# Side-chain replacements in an antibody Fv directed at a DUF4160 protein

An arginine on a strand near the amino terminus was the most distinctive residue of the site, since loops from both antibody chains converged on it. It belonged to the target, a DUF4160 domain-containing protein from Rhodobacterales.

Target sequence: MPVLVRLQYCVIAMYSNDHNPPHFHILGFDGREAEMRLANLEVAKGNVDRRAIKEAVAWAEPRLDKLKETWNDLQS

Starting Fv: VH: QVQLQQSGTELMRPGASVKISCKAFGYTFTKYDMNWMKQRPGQGLDWIGYIDPLFDDTTNNRKFKGKATLTVDRSSSTAYMELSSLTSEDSAVYYCARGGILTYESDYWGQGTLVTVSA VL: DIVLTQSPTYLAVSLGQRATISCRASESLLLMGLNLLHWYQQKPGQPPKLLIYRASSLQSGIPARFSGSGSRTDFTLTINPVETDDVATYYCQQGRKVPLTFGSGTKLEIK

Structure prediction before any mutation:
Amino acid sequence: MPVLVRLQYCVIAMYSNDHNPPHFHILGFDGREAEMRLANLEVAKGNVDRRAIKEAVAWAEPRLDKLKETWNDLQS
Amino acid sequence: QVQLQQSGTELMRPGASVKISCKAFGYTFTKYDMNWMKQRPGQGLDWIGYIDPLFDDTTNNRKFKGKATLTVDRSSSTAYMELSSLTSEDSAVYYCARGGILTYESDYWGQGTLVTVSA
Amino acid sequence: DIVLTQSPTYLAVSLGQRATISCRASESLLLMGLNLLHWYQQKPGQPPKLLIYRASSLQSGIPARFSGSGSRTDFTLTINPVETDDVATYYCQQGRKVPLTFGSGTKLEIK
């Protein structure tokens, strides 16, 4: 439901009424999770495989404006 | 109630292009992928590709690369598929179907659009 | 590409009996603990209709006489008891990898 995309190494999700600062979740296929801040695309919490981090950054970077917009929509 | 309504039957000549529409009702258009399938008469189903309406991201079956172009109009909750350089091999029923993003099941389907390309 | 092999191609079953349709995948369909194998019913002149998703979950509005089982590469759709409304072609579809692929179908008839 809150899934934005399924990638090769992870799933990207964003939740309504989530805590600040703006972030999305990286869900590893091995069950590990991390939170990545929209402001700087750095991991703020948790841990996932490095390939999942690299893939998530590559996917998110060109889509940052849409992701920030999506965050604002989900919190309103 | 979720519904997908496709545009009507198309009678086409070889070499032409056709654009099929799929209008979505009853759900938030940007929360699901829109898939497209091809089915020739009496045959099975071929997956053409899907488009993510939130990010305008498409993924195509390489079998249809250069043949099918997928787009969306978010303001009208409508997905489109354009088929180019039509041949008789493109004569089929084409379906749109709403797809889950994680597990890729197609839970609601349009009624289908028949495309006939005359020899 | 993941190949899905359905058997049998043609199935004739008496009213009130059990129909069993097999789908075998060329590689595992498991992802995050979920088996990404889905079943559809298609009647002539109609679009496919989702019956079972993720191997065993019944779609809303589908009668409980439809059920799915299996894991990884071997999956089964069961119709019990078979009714006249079940005359159709049945397809499995995998969601594990792009390109998404379908089985070649199983045509169910009442004998």

Binder residues carry the prefix H: (heavy chain) or L: (light chain), while target residues have none, and numbering runs sequentially along each chain. All structures and effects on binding were computed rather than measured.

In the starting model, H:Leu102, L:Gly95 and L:Arg96 made backbone hydrogen bonds to that arginine, Arg6, while H:Tyr104 and L:Leu31 lay against it. CDR-H2 faced a largely helical patch that included Trp59, Lys66 and Leu67. Each candidate was built from, and compared with, the best design so far, termed the incumbent.

## 1. H:Asp52

The binder was altered in CDR-H2 by changing H:aspartate 52 to asparagine. The aspartate had only grazed Leu4. The predicted grip on the target tightened, and the candidate became the incumbent. Asparagine made equally marginal contact, so the contacts did not explain the gain, although removing a charge beside a hydrophobic residue may have helped.

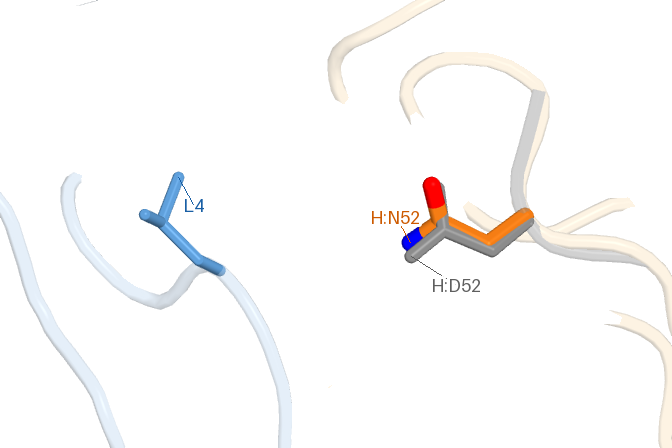
H:aspartate 52 to asparagine is shown beside Leu4, with the old side chain gray, the new one orange and the target blue. Here and below, any dashes link polar atoms that lie close in one sampled model; the discussion ignores those that don't recur across predictions.

## 2. H:Tyr104

In CDR-H3, the replacement of H:tyrosine 104 to arginine removed a ring that rested on Arg6. The variant's predicted affinity came out ahead of the incumbent's, and the arginine was carried forward. It also lay against Arg6 and, in this model, hydrogen-bonded to its backbone. Guanidinium groups can stack despite their like charges, and the reach of the long side chain may have outweighed the repulsion.

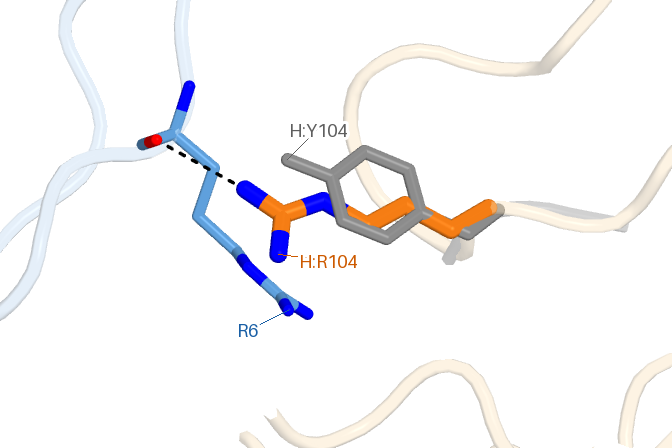
H:tyrosine 104 to arginine is shown with Arg6.

## 3. L:Asn35

L:asparagine 35 to aspartate was evaluated at a CDR-L1 position with no stable target contact. This binder was predicted to bind about as strongly as the incumbent, which was retained. Aspartate did not engage the target either, which probably explained the indifference. A hydrogen bond appeared between H:Asn52 and the Leu4 backbone without evident benefit.

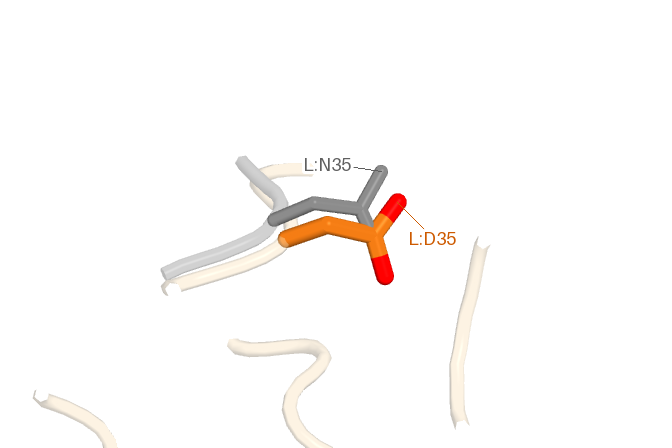
L:asparagine 35 to aspartate is shown with no target residue near enough to draw.

## 4. H:Lys31

CDR-H1 was altered by changing H:lysine 31 to alanine, removing a side chain that had no lasting contact with the target. The modelled grip stayed much as it was, and the incumbent stood. Alanine likewise found no partner, suggesting that the lysine had contributed little.

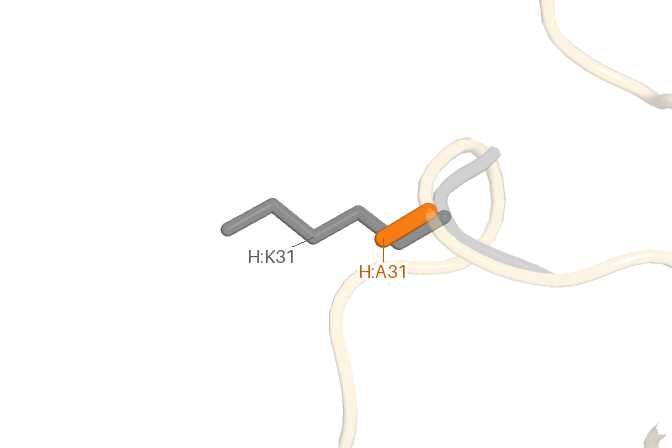
H:lysine 31 to alanine is shown with no target residue in range.

## 5. H:Leu54

H:leucine 54 to glutamine changed a CDR-H2 residue that leaned on Lys66. In computed affinity the variant fell behind the incumbent, and it was dropped. Glutamine gave up that packing for a hydrogen bond to Thr70. Nonpolar contact with the lysine's hydrocarbon stem was probably worth more than a polar bond for which water could compete.

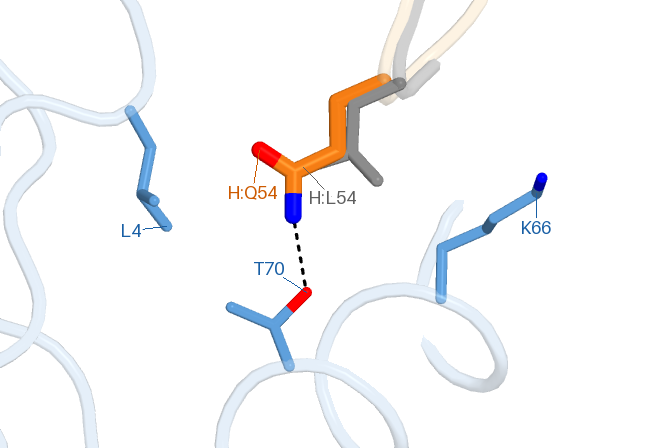
H:leucine 54 to glutamine is shown with Leu4, Lys66 and Thr70.

## 6. H:Lys31, H:Thr58 and H:Gly100

Three replacements were evaluated together: H:lysine 31 to alanine in CDR-H1, H:threonine 58 to valine in CDR-H2 and H:glycine 100 to asparagine in CDR-H3. None of the old residues touched the target consistently. The candidate was predicted to bind more strongly than the incumbent and succeeded it, with all three replacements kept.

H:Ala31 now rested on Met1, while H:Val58 and H:Asn100 made no stable contact. Because the alanine alone had been neutral, the gain could not be assigned to any one replacement. An indirect adjustment of the loops was one possible cause.

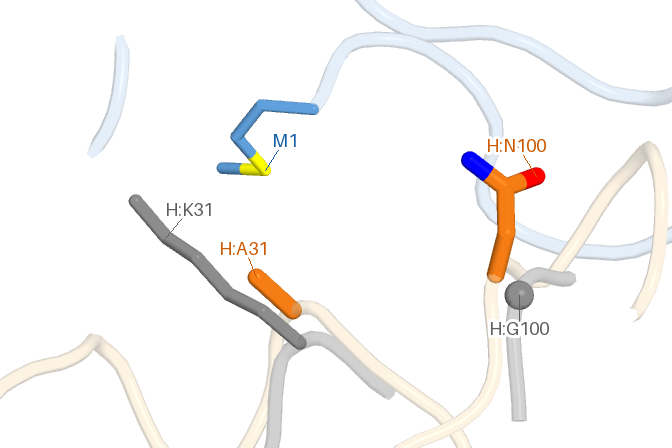
H:lysine 31 to alanine and H:glycine 100 to asparagine are shown with Met1.

## 7. L:Arg96

The binder was altered by changing L:arginine 96 to histidine, at a CDR-L3 position with a backbone hydrogen bond to Arg6. Its predicted hold was essentially unchanged, and the arginine stayed. Histidine preserved the bond, as was reasonable for an interaction made through the main chain.

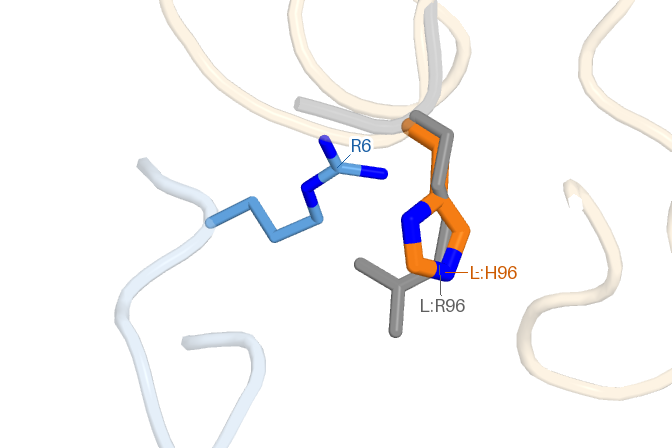
L:arginine 96 to histidine is shown with Arg6.

## 8. H:Ala31, H:Asp57 and H:Leu102

This candidate combined H:alanine 31 to proline, H:aspartate 57 to glutamate and H:leucine 102 to phenylalanine, one in each heavy-chain CDR. The alanine had touched Met1, the aspartate had formed a salt bridge with Arg63, and the leucine had packed against Val3 and Val11 while bonding to Arg6. Predicted affinity came out far behind the incumbent's, and all three were discarded.

Proline scarcely reached Met1, but glutamate kept the salt bridge, and phenylalanine kept the leucine's contacts while adding packing on Arg6. H:Asn52 also bonded to the Leu4 backbone. These contacts did not account for so large a loss. Loop strain or crowding was conceivable, but no single replacement could be blamed.

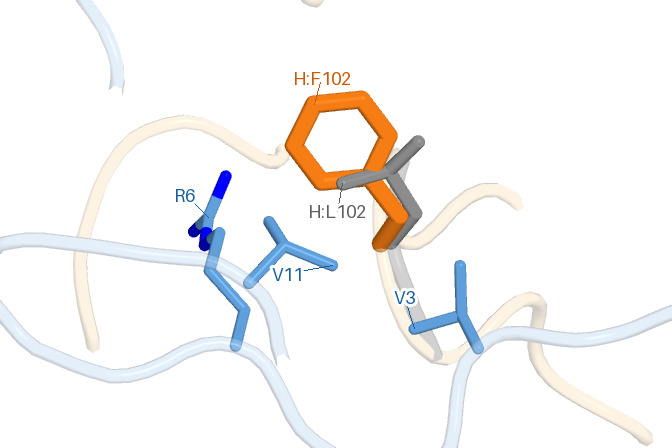
H:leucine 102 to phenylalanine is shown with Val3, Arg6 and Val11.

## 9. L:Leu31

L:leucine 31 to arginine was evaluated in CDR-L1, where the leucine lay against Arg6 and Phe29. This binder was predicted to bind far more weakly than the incumbent and was rejected. Arginine still touched Phe29 but no longer packed against Arg6. The likely cost was that of placing a charged group, which prefers water, in a partly nonpolar contact.

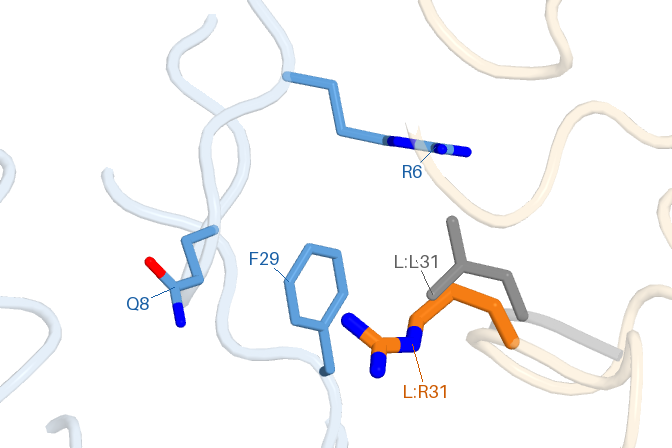
L:leucine 31 to arginine is shown with Arg6, Gln8 and Phe29.

## 10. H:Phe55

CDR-H2 was altered by changing H:phenylalanine 55 to tryptophan. The phenyl ring had nestled among Leu4, Trp59, Arg63, Lys66 and Leu67. The modelled grip loosened, so phenylalanine was retained. Tryptophan reached the same residues and added a hydrogen bond to the Leu4 backbone, but H:Leu102 exchanged its packing on Val11 for Arg6, and L:Arg96 came near the like charge of Arg6. The larger ring may have disturbed the fit of neighbouring loops.

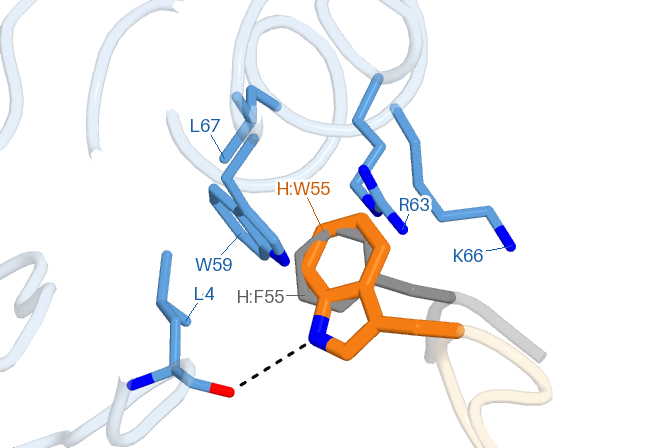
H:phenylalanine 55 to tryptophan is shown among Leu4, Trp59, Arg63, Lys66 and Leu67.

## 11. L:Leu31

L:leucine 31 to isoleucine moved the branch point of the side chain that touched Arg6 and Phe29. Computed affinity came out about even with that of the incumbent, which remained in place. Isoleucine packed only against Phe29, while H:Arg104 regained its intermittent bond to the Arg6 backbone and L:Arg96 approached Arg6. Since both isoleucine and arginine had lost the Arg6 packing, their different outcomes pointed to nonpolar character as the more important property here.

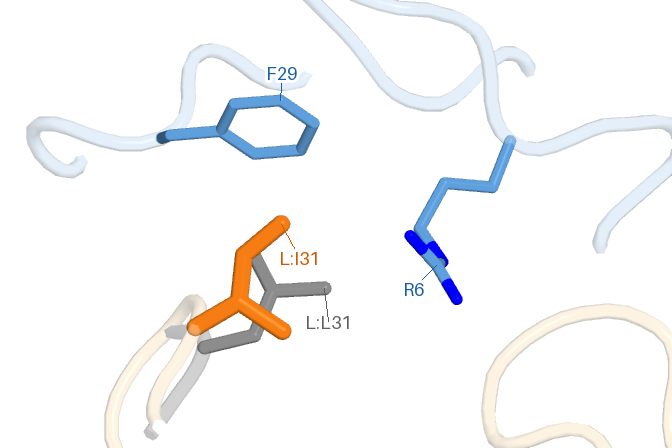
L:leucine 31 to isoleucine is shown with Arg6 and Phe29.

## 12. H:Leu102

H:leucine 102 to glycine removed the CDR-H3 side chain that covered Val3 and Val11. Binding was predicted to be far weaker than the incumbent's, and the leucine was kept. The backbone bond to Arg6 survived, but contact with both valines vanished, as did the packing of H:Leu54 on Lys66 and of L:Leu31 on Arg6. The leucine therefore appeared both to bury hydrophobic surface and to steady the wider interface.

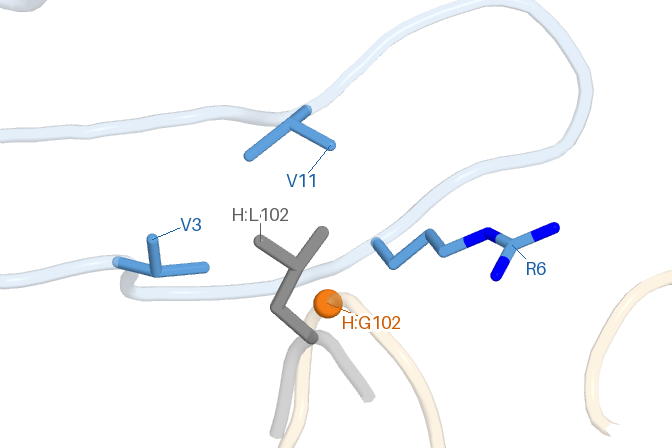
H:leucine 102 to glycine is shown with Val3, Arg6 and Val11.

## 13. H:Phe55

The binder was altered by changing H:phenylalanine 55 to aspartate, in the pocket formed by Leu4, Trp59, Arg63, Lys66 and Leu67. Its predicted grip loosened greatly, and the candidate was set aside. Aspartate hydrogen-bonded to Trp59 and formed a salt bridge with Arg63, the only residue it still packed against. H:Asp57 lost its own bridge to Arg63, and H:Leu54 traded packing on Lys66 for a backbone bond. The new polar contacts apparently could not repay the loss of a buried ring.

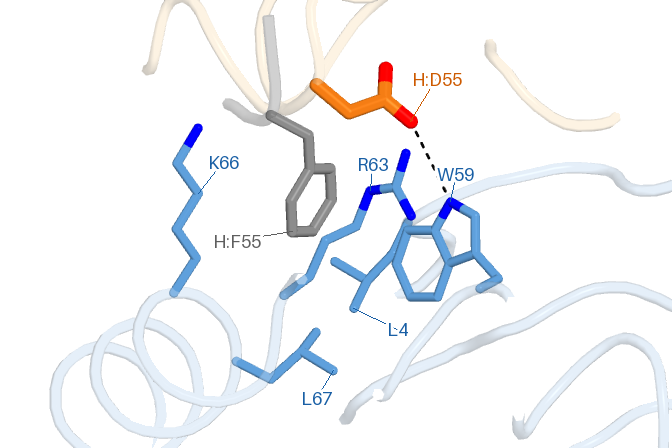
H:phenylalanine 55 to aspartate is shown among Leu4, Trp59, Arg63, Lys66 and Leu67.

## 14. L:Gly95

L:glycine 95 to threonine added a side chain where the CDR-L3 backbone bonded to Arg6. In predicted affinity the variant trailed the incumbent and was not adopted. The bond persisted, and others formed from H:Asp57 to Trp59 and from H:Arg104 to the Arg6 backbone, so the contacts offered no clear explanation. A branched residue may have strained the loop, in which L:Arg96 now lay near the like charge of Arg6.

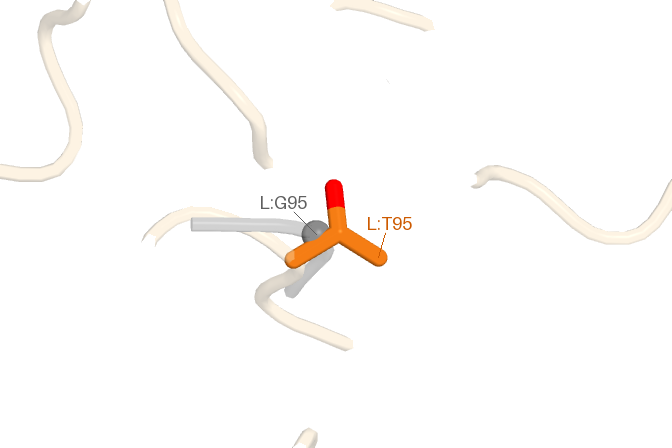
L:glycine 95 to threonine is shown with no target residue drawn.

## 15. H:Arg104

H:arginine 104 to glutamate was evaluated, reversing the charge of the CDR-H3 residue lying against Arg6. This binder was predicted to bind more weakly, and the incumbent was retained. Glutamate only brushed Arg6 and formed no salt bridge, although H:Asn52 and H:Asp57 gained hydrogen bonds elsewhere. Taken with the tyrosine comparison, this suggested that reach and fit against Arg6 mattered more than complementary charge.

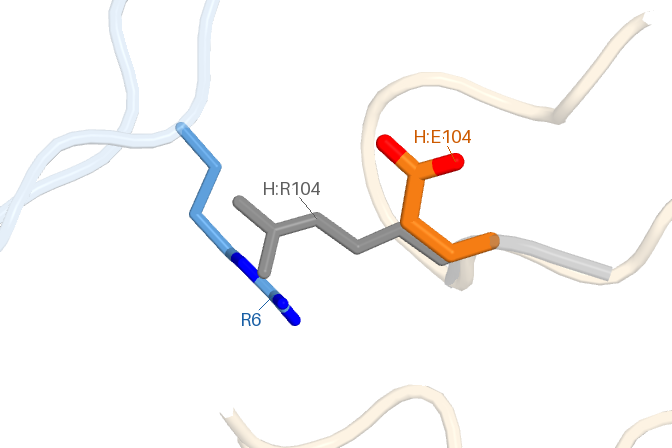
H:arginine 104 to glutamate is shown with Arg6.

## 16. L:Leu31

CDR-L1 was altered by changing L:leucine 31 to aspartate, again at the contact with Arg6 and Phe29. The computed hold slackened greatly, and leucine stayed. Aspartate formed a salt bridge with Arg6 but abandoned Phe29, and the backbone bond from L:Gly95 to Arg6 was lost. Both charges had now fared badly where isoleucine was tolerated, supporting the inference that this position needed a hydrophobic side chain.

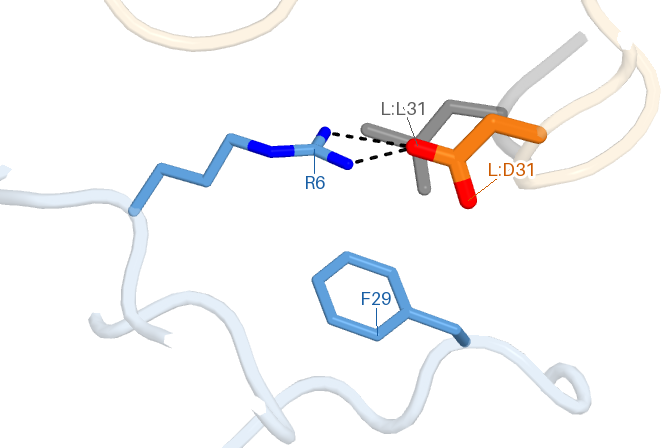
L:leucine 31 to aspartate is shown with Arg6 and Phe29.

## 17. H:Asp57

H:aspartate 57 to serine removed the CDR-H2 carboxylate that paired with Arg63. Predicted affinity came out behind the incumbent's, and the replacement was not kept. Serine hardly reached Arg63, making the lost salt bridge the most likely cause.

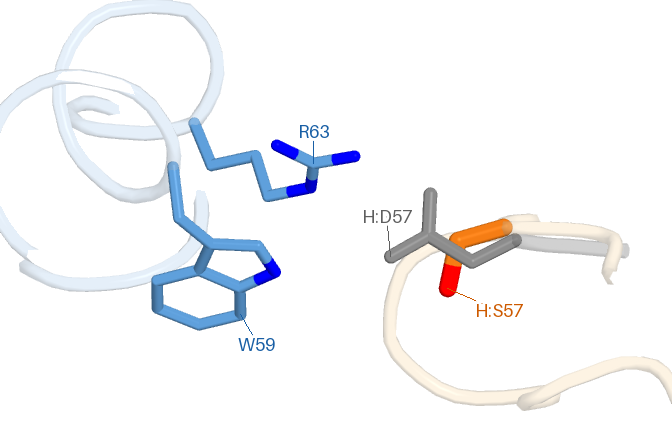
H:aspartate 57 to serine is shown with Trp59 and Arg63.

## The resulting design and the preferences of the site

Candidate 6 was the best design overall, with a confidently modelled interface and predicted binding far better than that of the starting Fv. It differed from the start by H:Ala31, H:Asn52, H:Val58, H:Asn100 and H:Arg104.

Final Fv: VH: QVQLQQSGTELMRPGASVKISCKAFGYTFTAYDMNWMKQRPGQGLDWIGYINPLFDDVTNNRKFKGKATLTVDRSSSTAYMELSSLTSEDSAVYYCARGNILTRESDYWGQGTLVTVSA VL: DIVLTQSPTYLAVSLGQRATISCRASESLLLMGLNLLHWYQQKPGQPPKLLIYRASSLQSGIPARFSGSGSRTDFTLTINPVETDDVATYYCQQGRKVPLTFGSGTKLEIK

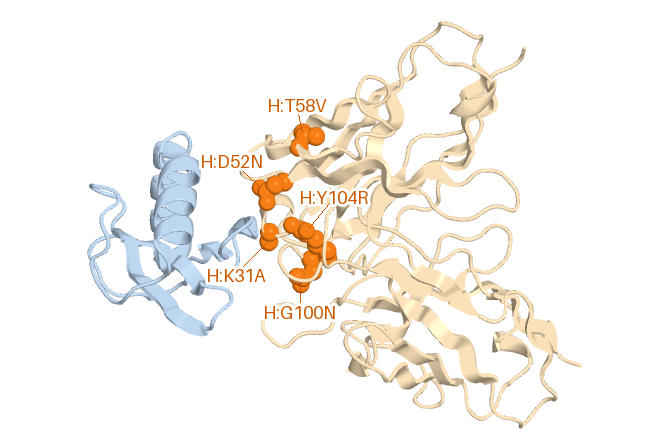
The final complex is shown with the target pale blue, the binder pale orange and the side chains that differ from the start as orange spheres.

The predictions favoured an interface carried by hydrophobic side chains of suitable size: phenylalanine at H:55 in the pocket beside Trp59, leucine at H:102 over Val3 and Val11, and leucine or isoleucine at L:31 against Phe29. Around these, they preferred leucine at H:54 along Lys66, aspartate at H:57 opposite Arg63, and neutral asparagine over aspartate at H:52. Arg6 was best met by backbone hydrogen bonds, with glycine retained at L:95, arginine or histidine at L:96, and arginine alongside it at H:104.

The predictions disfavoured enlarging the ring at H:55, removing the side chain at H:102, and placing either charge at L:31. Although the site presented several basic residues, acids introduced at H:55, H:104 or L:31 all weakened predicted binding. Wherever nonpolar packing was given up for a new hydrogen bond or salt bridge, the models preferred the packing.